# Mutations in a nanobody designed against GTP cyclohydrolase I

The target is a GTP cyclohydrolase I from a marine metagenome.

Target sequence: MIIEKNISIRSHCEHHMAPIIGFAHVAYIPSKKVVGLSKLARVVEAFSKRLQTQERLTMQIAKTIMDVLQPRGVAVTIDAIHHCMTNRGIKKERATTITNYFLGAFKEDLSFQNRYLRYINKD

Starting nanobody sequence: EVQLVESGGGLVQAGGSLRLSCVASGITANVDYMAWYRQPPGNERDWVATILPDLILSADSVKGRFTVSRDNAKNTLYLQMNSLEPEDTATYYCWDILEDIWGQGTLVTVSS

In silico complex, binder last:
Amino acid sequence: MIIEKNISIRSHCEHHMAPIIGFAHVAYIPSKKVVGLSKLARVVEAFSKRLQTQERLTMQIAKTIMDVLQPRGVAVTIDAIHHCMTNRGIKKERATTITNYFLGAFKEDLSFQNRYLRYINKD
Amino acid sequence: EVQLVESGGGLVQAGGSLRLSCVASGITANVDYMAWYRQPPGNERDWVATILPDLILSADSVKGRFTVSRDNAKNTLYLQMNSLEPEDTATYYCWDILEDIWGQGTLVTVSS
């Protein structure tokens, strides 16, 4: 599997227009195509530049990568702070929201999911 | 409520060209996050191309022959198809990625 970690996310909550700031992690299991790492980051950036929910952002990135690379599977994780929660006086200094979306082999085989999750949590 | 209407399909000889259009309408309609798919007779839908802000991605089978573009003033997505081959025969659909809405499709038939 190929993993690009810590792609910067700067987006906005569609409900309050407040910033959503954090990181995306993107993985795929190649079939015949390997793409340059900059293309994965450009896909993430393209979807981040609009008002949305974190769940839809995660799903849309994953589906686009599945189409473009035709891989055996895709995994996308977004780990971000929602400033609408912070701005409302919620007393969680470092609270983040984590969303995952898995397609193909990552959806069908938990061993791929478990390996991926171990890699992205290695800090 | 986004609505998508494809047009420009028809019968063309191999080696010919067609330009497909997809007009988006509705309050939230735009053409910033769009894709083209095609469904050959008796087969599943295949991805053709995706257009995002500052990024255009195409399937290898159509690279160099098909070009995706848009006109934001008209909320219209285009697919310029050149050097058409019989294998390009399909119903072509546009897809609004953000709204998850499909058009009705336009049939392209390429004769040998």

The site is mostly helical. Target residues V43, A46, F47 and V68 offer a nonpolar surface, accompanied by polar Q60 and T64, acidic D67 and several basic residues, including K33, R42, K49, R50, R56 and K63. Numbering is sequential along each chain and follows no antibody scheme.

In the starting binder, Y33 (CDR1), L52 (CDR2), I97 and L98 (CDR3) gather around target F47. Binder L55 lies against target R42 and V43, and binder L57 against target V68. From the framework, Y37 hydrogen-bonds to target D67, W47 covers target D67 and V68, and D60 forms a salt bridge with target K33.

All structures and effects on binding described here come from computation, not experiment. Each variant is made from, and compared with, the best design so far, called the reference. Mutations always refer to the binder.

## 1. P53R+D54S

P53R+D54S is expected to reduce affinity sharply. In the reference, binder P53 grazes target A46, and D54 makes a backbone hydrogen bond with target R42. The variant has no reliable pose. Losing proline may loosen CDR2, and the added positive charge may suit this basic region poorly.

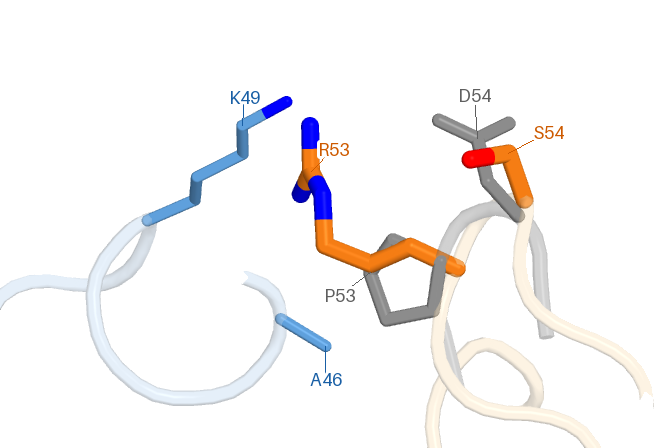
P53R+D54S near target A46 and K49, with old side chains in gray, new ones in orange and target residues in blue. Only one of the repeated predictions is pictured each time, with dashes for its possible hydrogen bonds; the discussion ignores those that don't recur across predictions.

## 2. L52I+L98Y

With L52I+L98Y, predicted binding is much weaker. Both leucines originally rest on target F47, and the variant cannot be placed with confidence. A β-branched isoleucine or a bulky tyrosine may fit badly around that ring, but their effects cannot be separated.

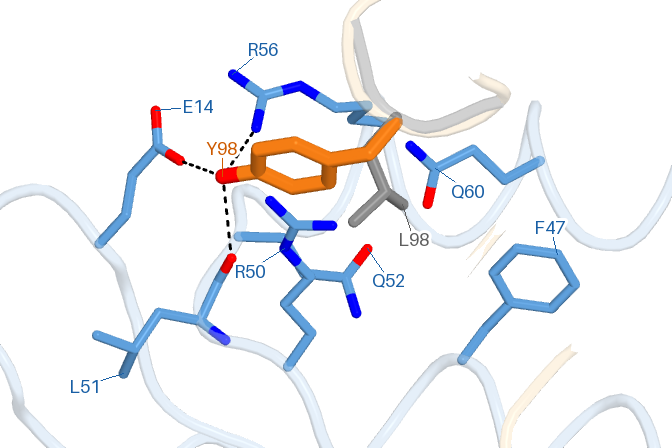
L98Y with target F47, R50, R56 and Q60.

## 3. D54E+L57E

D54E+L57E is expected to enhance affinity. Binder position 54 trades its backbone hydrogen bond with target R42 for a salt bridge to target K49. Binder E57 keeps the leucine's contact with target V68 and adds packing and a salt bridge with target K39. Elsewhere, binder W47 reaches target Q70, while binder L55 eases away from target R42 and V43. Pairing glutamates with lysines plausibly explains the gain, and both mutations enter the reference.

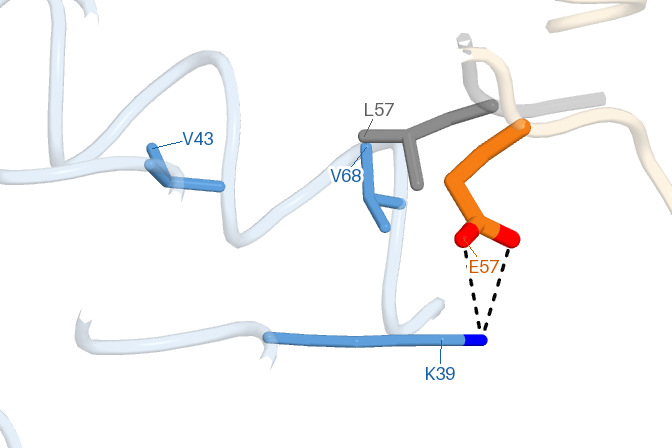
L57E with target K39, V43 and V68.

## 4. L52F+L98V

L52F+L98V is expected to hurt binding badly. Binder L52 normally sits against target A46 and F47, and binder L98 against target F47 and R50. No dependable pose emerges, so crowding by the larger phenylalanine is only a possible explanation.

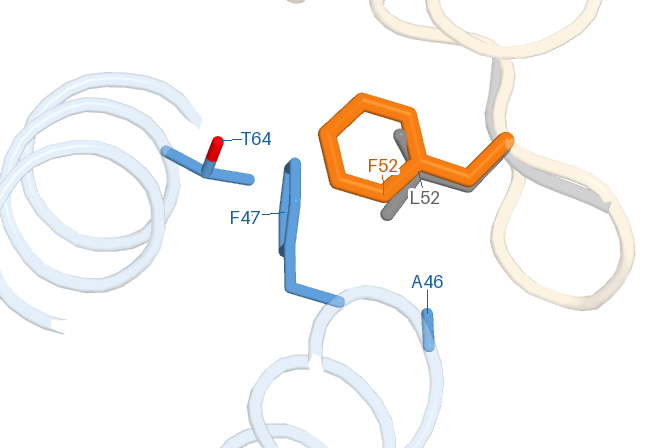
L52F, overlaid on the reference pose, with target A46, F47 and T64.

## 5. L52F+L98D

Predicted binding is also far weaker for L52F+L98D. Aspartate could in principle pair with target R50, but it replaces a nonpolar contact with target F47, and the binder's position becomes uncertain. L52F, shared with the previous variant, is a suspect but is not isolated.

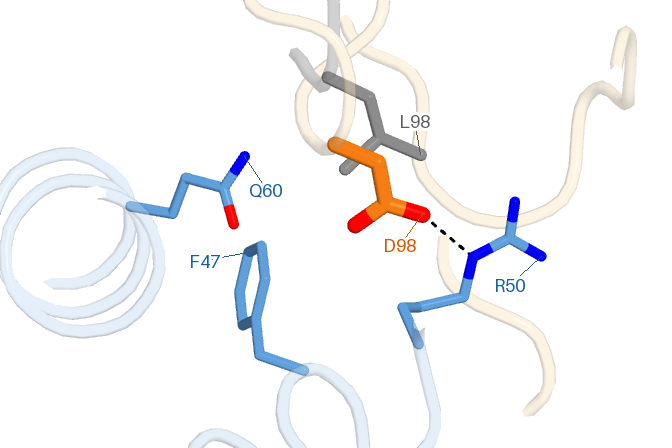
L98D with target F47, R50 and Q60.

## 6. Y33W+L98E

Y33W+L98E is expected to reduce affinity greatly. Binder Y33 lies across target A46, F47 and R50 and hydrogen-bonds to the A46 backbone. The new contacts cannot be assigned. The indole may be too large for that space, or glutamate may be a poor neighbor for target F47.

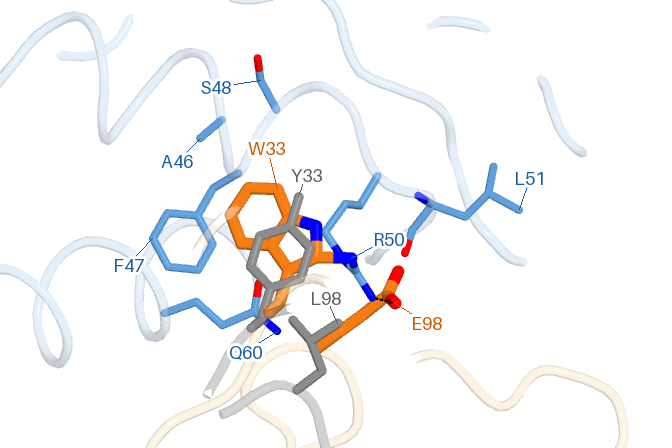
Y33W+L98E with target A46, F47, R50 and Q60.

## 7. Y33W+L55D

For Y33W+L55D, predicted binding is much weaker, and no trustworthy pose is found. Tryptophan again replaces the well-connected tyrosine. Binder L55 only brushes target R42 and V43, so the old contacts point toward position 33, although aspartate could also disturb CDR2.

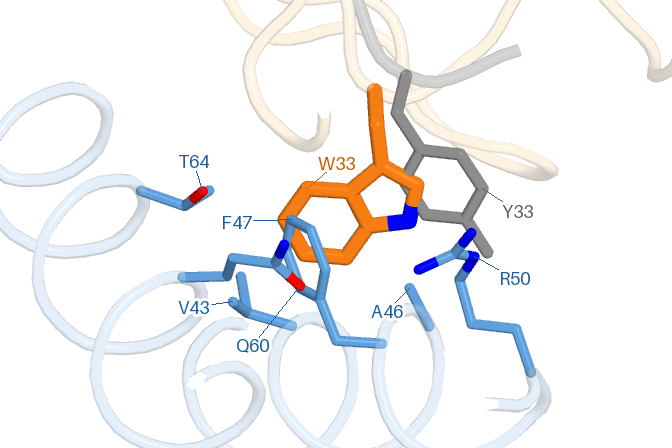
Y33W, overlaid on the reference pose, with target A46, F47 and R50.

## 8. Y33G+L55V

Y33G+L55V is expected to hurt severely. Glycine removes the ring that meets target A46, F47 and R50, while valine shortens a side chain already in marginal contact. The pose is unresolved, but a gap left at binder position 33 is a plausible cause.

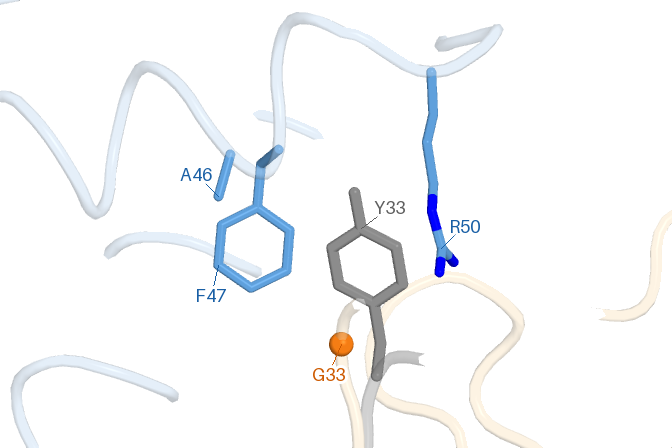
Y33G with target A46, F47 and R50.

## 9. L55R+W95Y

L55R+W95Y gives far weaker predicted binding, with no settled pose. Binder L55 skims target R42 and V43, and binder W95 skims target K63 and D67. Such light contacts do not explain the loss, though repulsion between the new arginine and target R42 is possible.

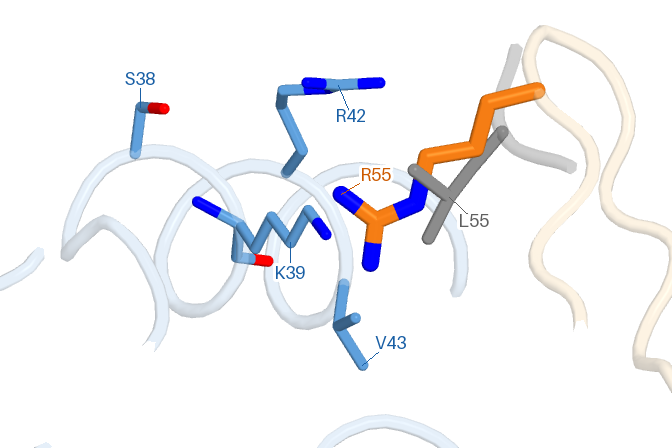
L55R, overlaid on the reference pose, with target K39, R42 and V43.

## 10. L98A+D100E

L98A+D100E is expected to help. Binder A98 gives up the leucine's contact with target F47 but still meets target R50, and both I97 and A98 of the binder gain backbone hydrogen bonds with target Q60. Binder position 100, previously without a steady partner, now just reaches target M59 and Q60, while binder W47 loses target Q70. The smaller alanine may let the CDR3 backbone settle closer. Both mutations are carried forward.

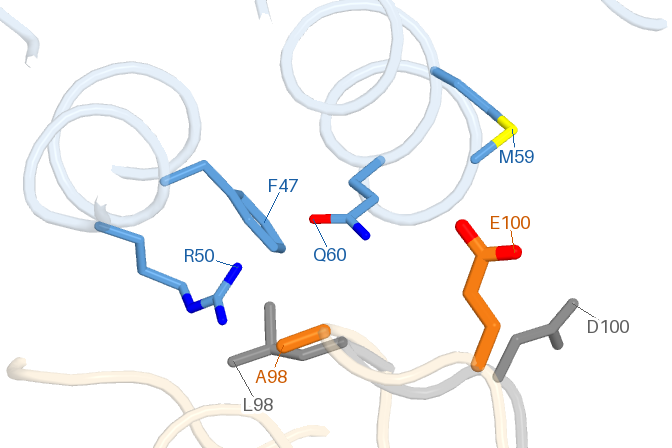
L98A+D100E with target F47, R50, M59 and Q60.

## 11. L52Y+E100V

L52Y+E100V is expected to reduce affinity substantially, and its bound arrangement is uncertain. Because binder E100 makes only glancing contacts, the likelier cause is an aromatic ring crowding the space that leucine fills beside target A46 and F47.

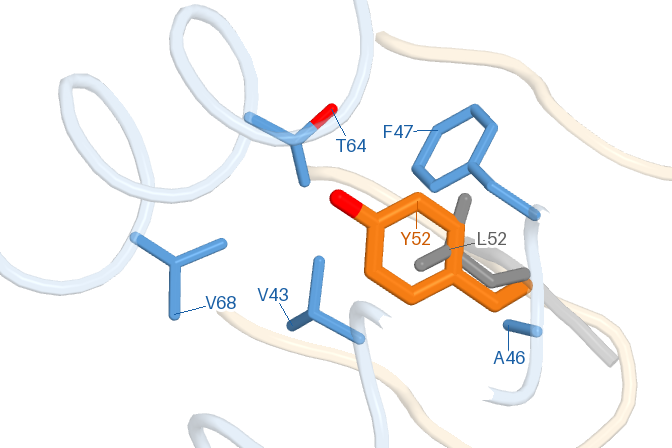
L52Y, overlaid on the reference pose, with target V43, A46, F47 and T64.

## 12. L55R+I97V

With L55R+I97V, predicted binding is much weaker. Binder I97 rests against target F47 and Q60, and valine offers less surface for that packing. L55R again brings a positive charge near target R42. Without a credible pose, either mutation could be responsible.

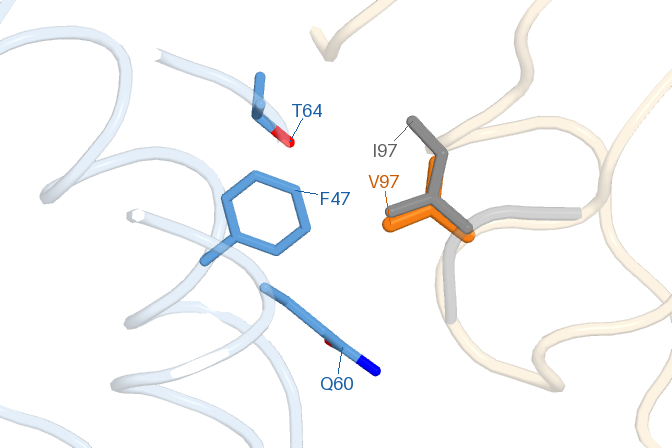
I97V, overlaid on the reference pose, with target F47, Q60 and T64.

## 13. L52F+P53V

L52F+P53V is expected to hurt considerably. Both original residues lie by target A46, and the leucine also meets target F47. The variant cannot be positioned reliably. Enlarging one side chain while removing the adjacent proline may distort this part of CDR2.

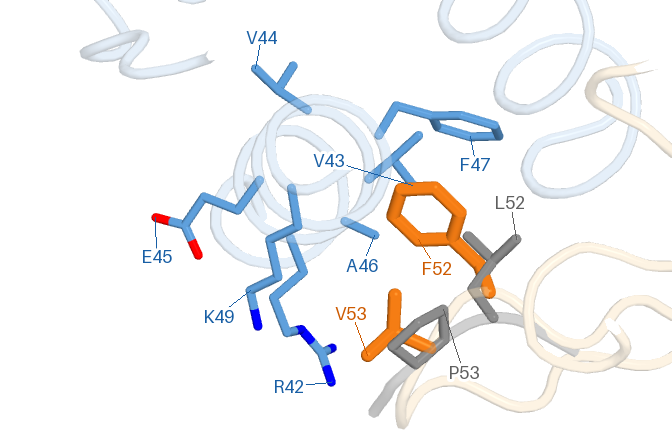
L52F+P53V, overlaid on the reference pose, with target V43, A46, F47 and K49.

## 14. Y33F+A98S

Y33F+A98S leaves predicted binding essentially unchanged. Binder F33 loses the hydrogen bond to the target A46 backbone but keeps the ring's contacts with target A46, F47 and R50. Binder S98 replaces packing against target R50 with a hydrogen bond and retains the backbone bond with target Q60. Binder T50 gains target V68, whereas binder L52 and E57 lose packing with target A46 and K39, respectively. The ring at position 33 seems to matter more than its hydroxyl, although serine may be compensating. The reference is retained.

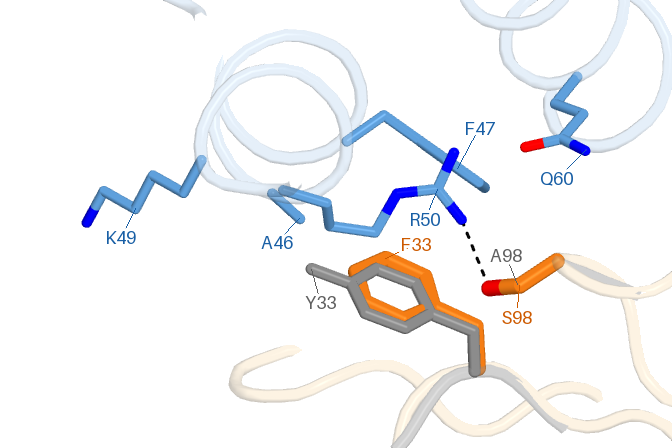
Y33F+A98S with target A46, F47, R50 and Q60.

## 15. L52M+L55I

L52M+L55I is expected to reduce affinity markedly. Binder M52 keeps target F47 and exchanges target A46 for V43 and T64. Binder I55 sits more firmly against target R42 and V43, while binder E57 loses its packing with target K39. These contacts do not account for so large a loss.

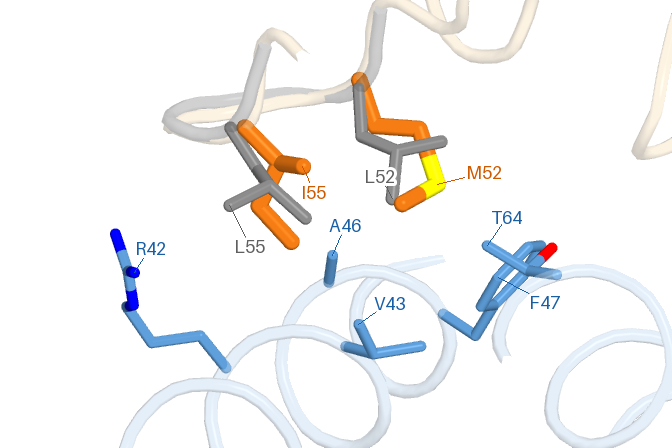
L52M+L55I with target R42, V43, A46, F47 and T64.

## 16. I97P+A98N

Predicted binding is far weaker with I97P+A98N. In the reference, both positions make backbone hydrogen bonds with target Q60. Proline lacks an amide hydrogen and restricts the backbone, so it may disrupt this arrangement, but there is no reliable pose to confirm it.

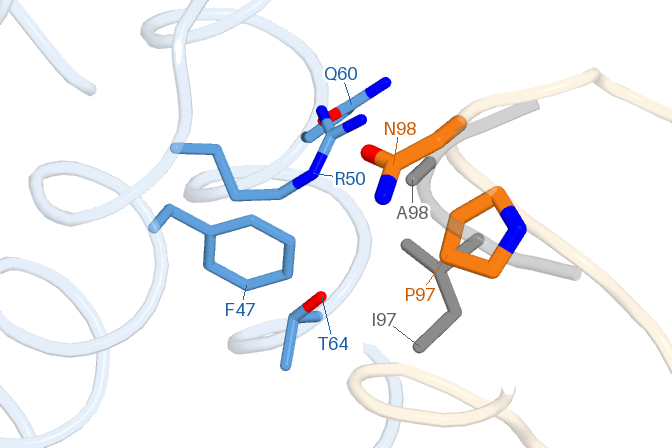
I97P+A98N, overlaid on the reference pose, with target F47, R50, Q60 and T64.

## 17. E57F+I97W

E57F+I97W is expected to enhance affinity. Binder F57 gives up target K39, including the salt bridge, and lies against target V43 and V68. Binder W97 preserves the isoleucine's contacts with target F47 and Q60, backbone hydrogen bond included, and extends to target K63.

Elsewhere, target R42 gains a backbone hydrogen bond with binder E54 and packing from binder L55. Binder E100 now leans on target R56, while binder A98 loses its bond with target Q60. Broader aromatic coverage of the helical surface plausibly outweighs the lost polar contacts. This variant becomes the reference.

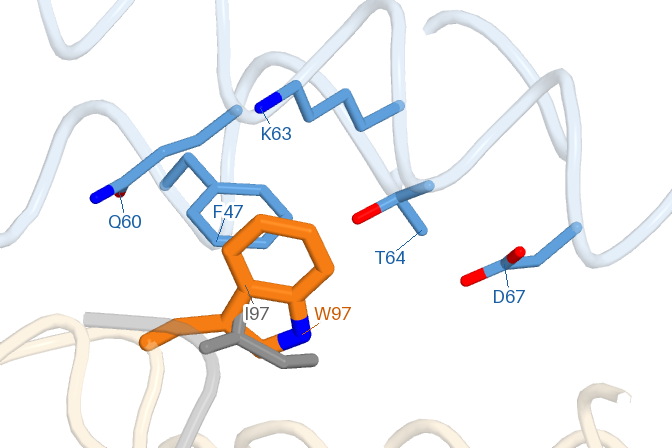
I97W with target F47, Q60, K63, T64 and D67.

## 18. W97Y+E100F

W97Y+E100F is expected to make little difference to affinity. Binder Y97 keeps target F47 and K63, loses target Q60, and adds target T64 and D67, hydrogen-bonding to the latter. Binder F100 exchanges the glutamate's contact with target R56 and hydrogen bond to target Q60 for packing along target M59, Q60 and K63. In the framework, Y37 gains a hydrogen bond to target K63, and W47 and T50 reach target Q70 and V68, respectively. Gains and losses appear to balance, and the reference stands.

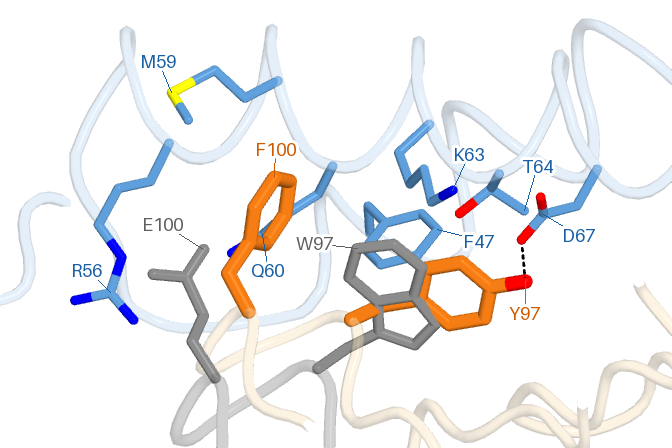
W97Y+E100F with target F47, R56, M59, Q60, K63 and D67.

## 19. F57L+W97I

With F57L+W97I, which restores two starting residues, predicted binding is weaker. Binder L57 keeps target V68 but touches target K39 instead of V43, and binder I97 falls short of target K63. Binder E100 loses its contact with target R56 and its hydrogen bond to target Q60, although binder E54 regains the salt bridge with target K49. The result supports the aromatic pair without showing which member matters more, and neither reversion is kept.

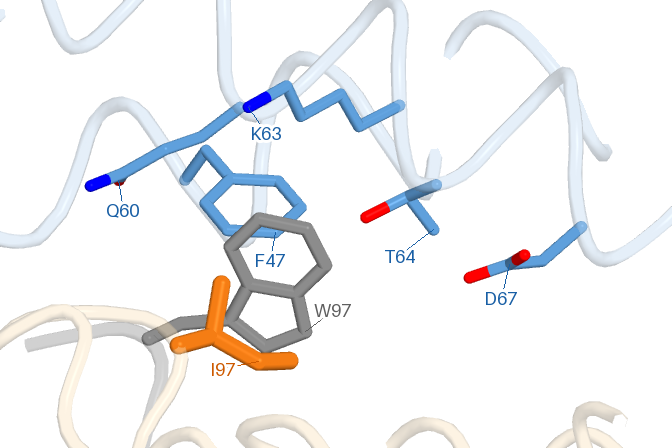
W97I with target F47, Q60, K63, T64 and D67.

## Final design and interface preferences

The best design is variant 17, which differs from the start by D54E+L57F+I97W+L98A+D100E. Its predicted binding is much stronger than that of the starting nanobody, and its interface is modelled with confidence.

Final sequence: EVQLVESGGGLVQAGGSLRLSCVASGITANVDYMAWYRQPPGNERDWVATILPELIFSADSVKGRFTVSRDNAKNTLYLQMNSLEPEDTATYYCWDWAEEIWGQGTLVTVSS

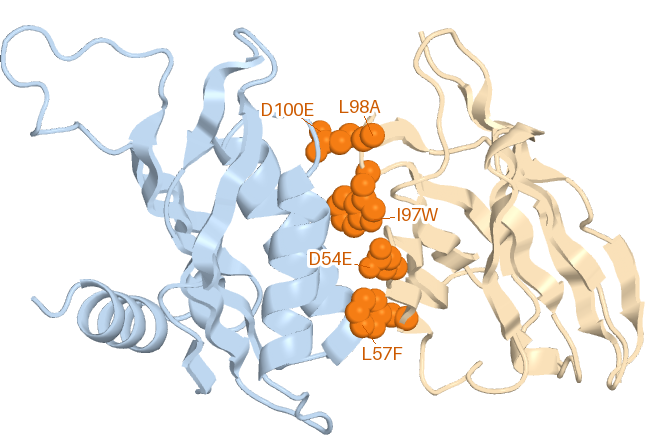
The final complex, with the target in pale blue, the binder in pale orange and side chains that differ from the start as orange spheres.

Because all mutations come in pairs, preferences at single positions are inferences. The predictions favor a binder that surrounds target F47 with a tyrosine or phenylalanine at 33, leucine at 52 and a large aromatic residue at 97. Together with W97, they favor phenylalanine at 57, covering target V43 and V68. A small residue at 98, alanine or serine, suits the space beside target R50 and may help the CDR3 backbone reach target Q60.

Around this core, the favored design has glutamates at 54 and 100, near basic target residues, although phenylalanine at 100 is tolerated alongside Y97. Framework Y37, W47 and D60, which are never varied, supply contacts with target D67, V68 and K33.

The predictions disfavor every variant that replaces binder L52, P53 or L55, even conservatively. They also argue against tryptophan or glycine at 33, valine or proline at 97, bulky or acidic replacements at 98, and added arginines in CDR2, which faces a basic part of the target.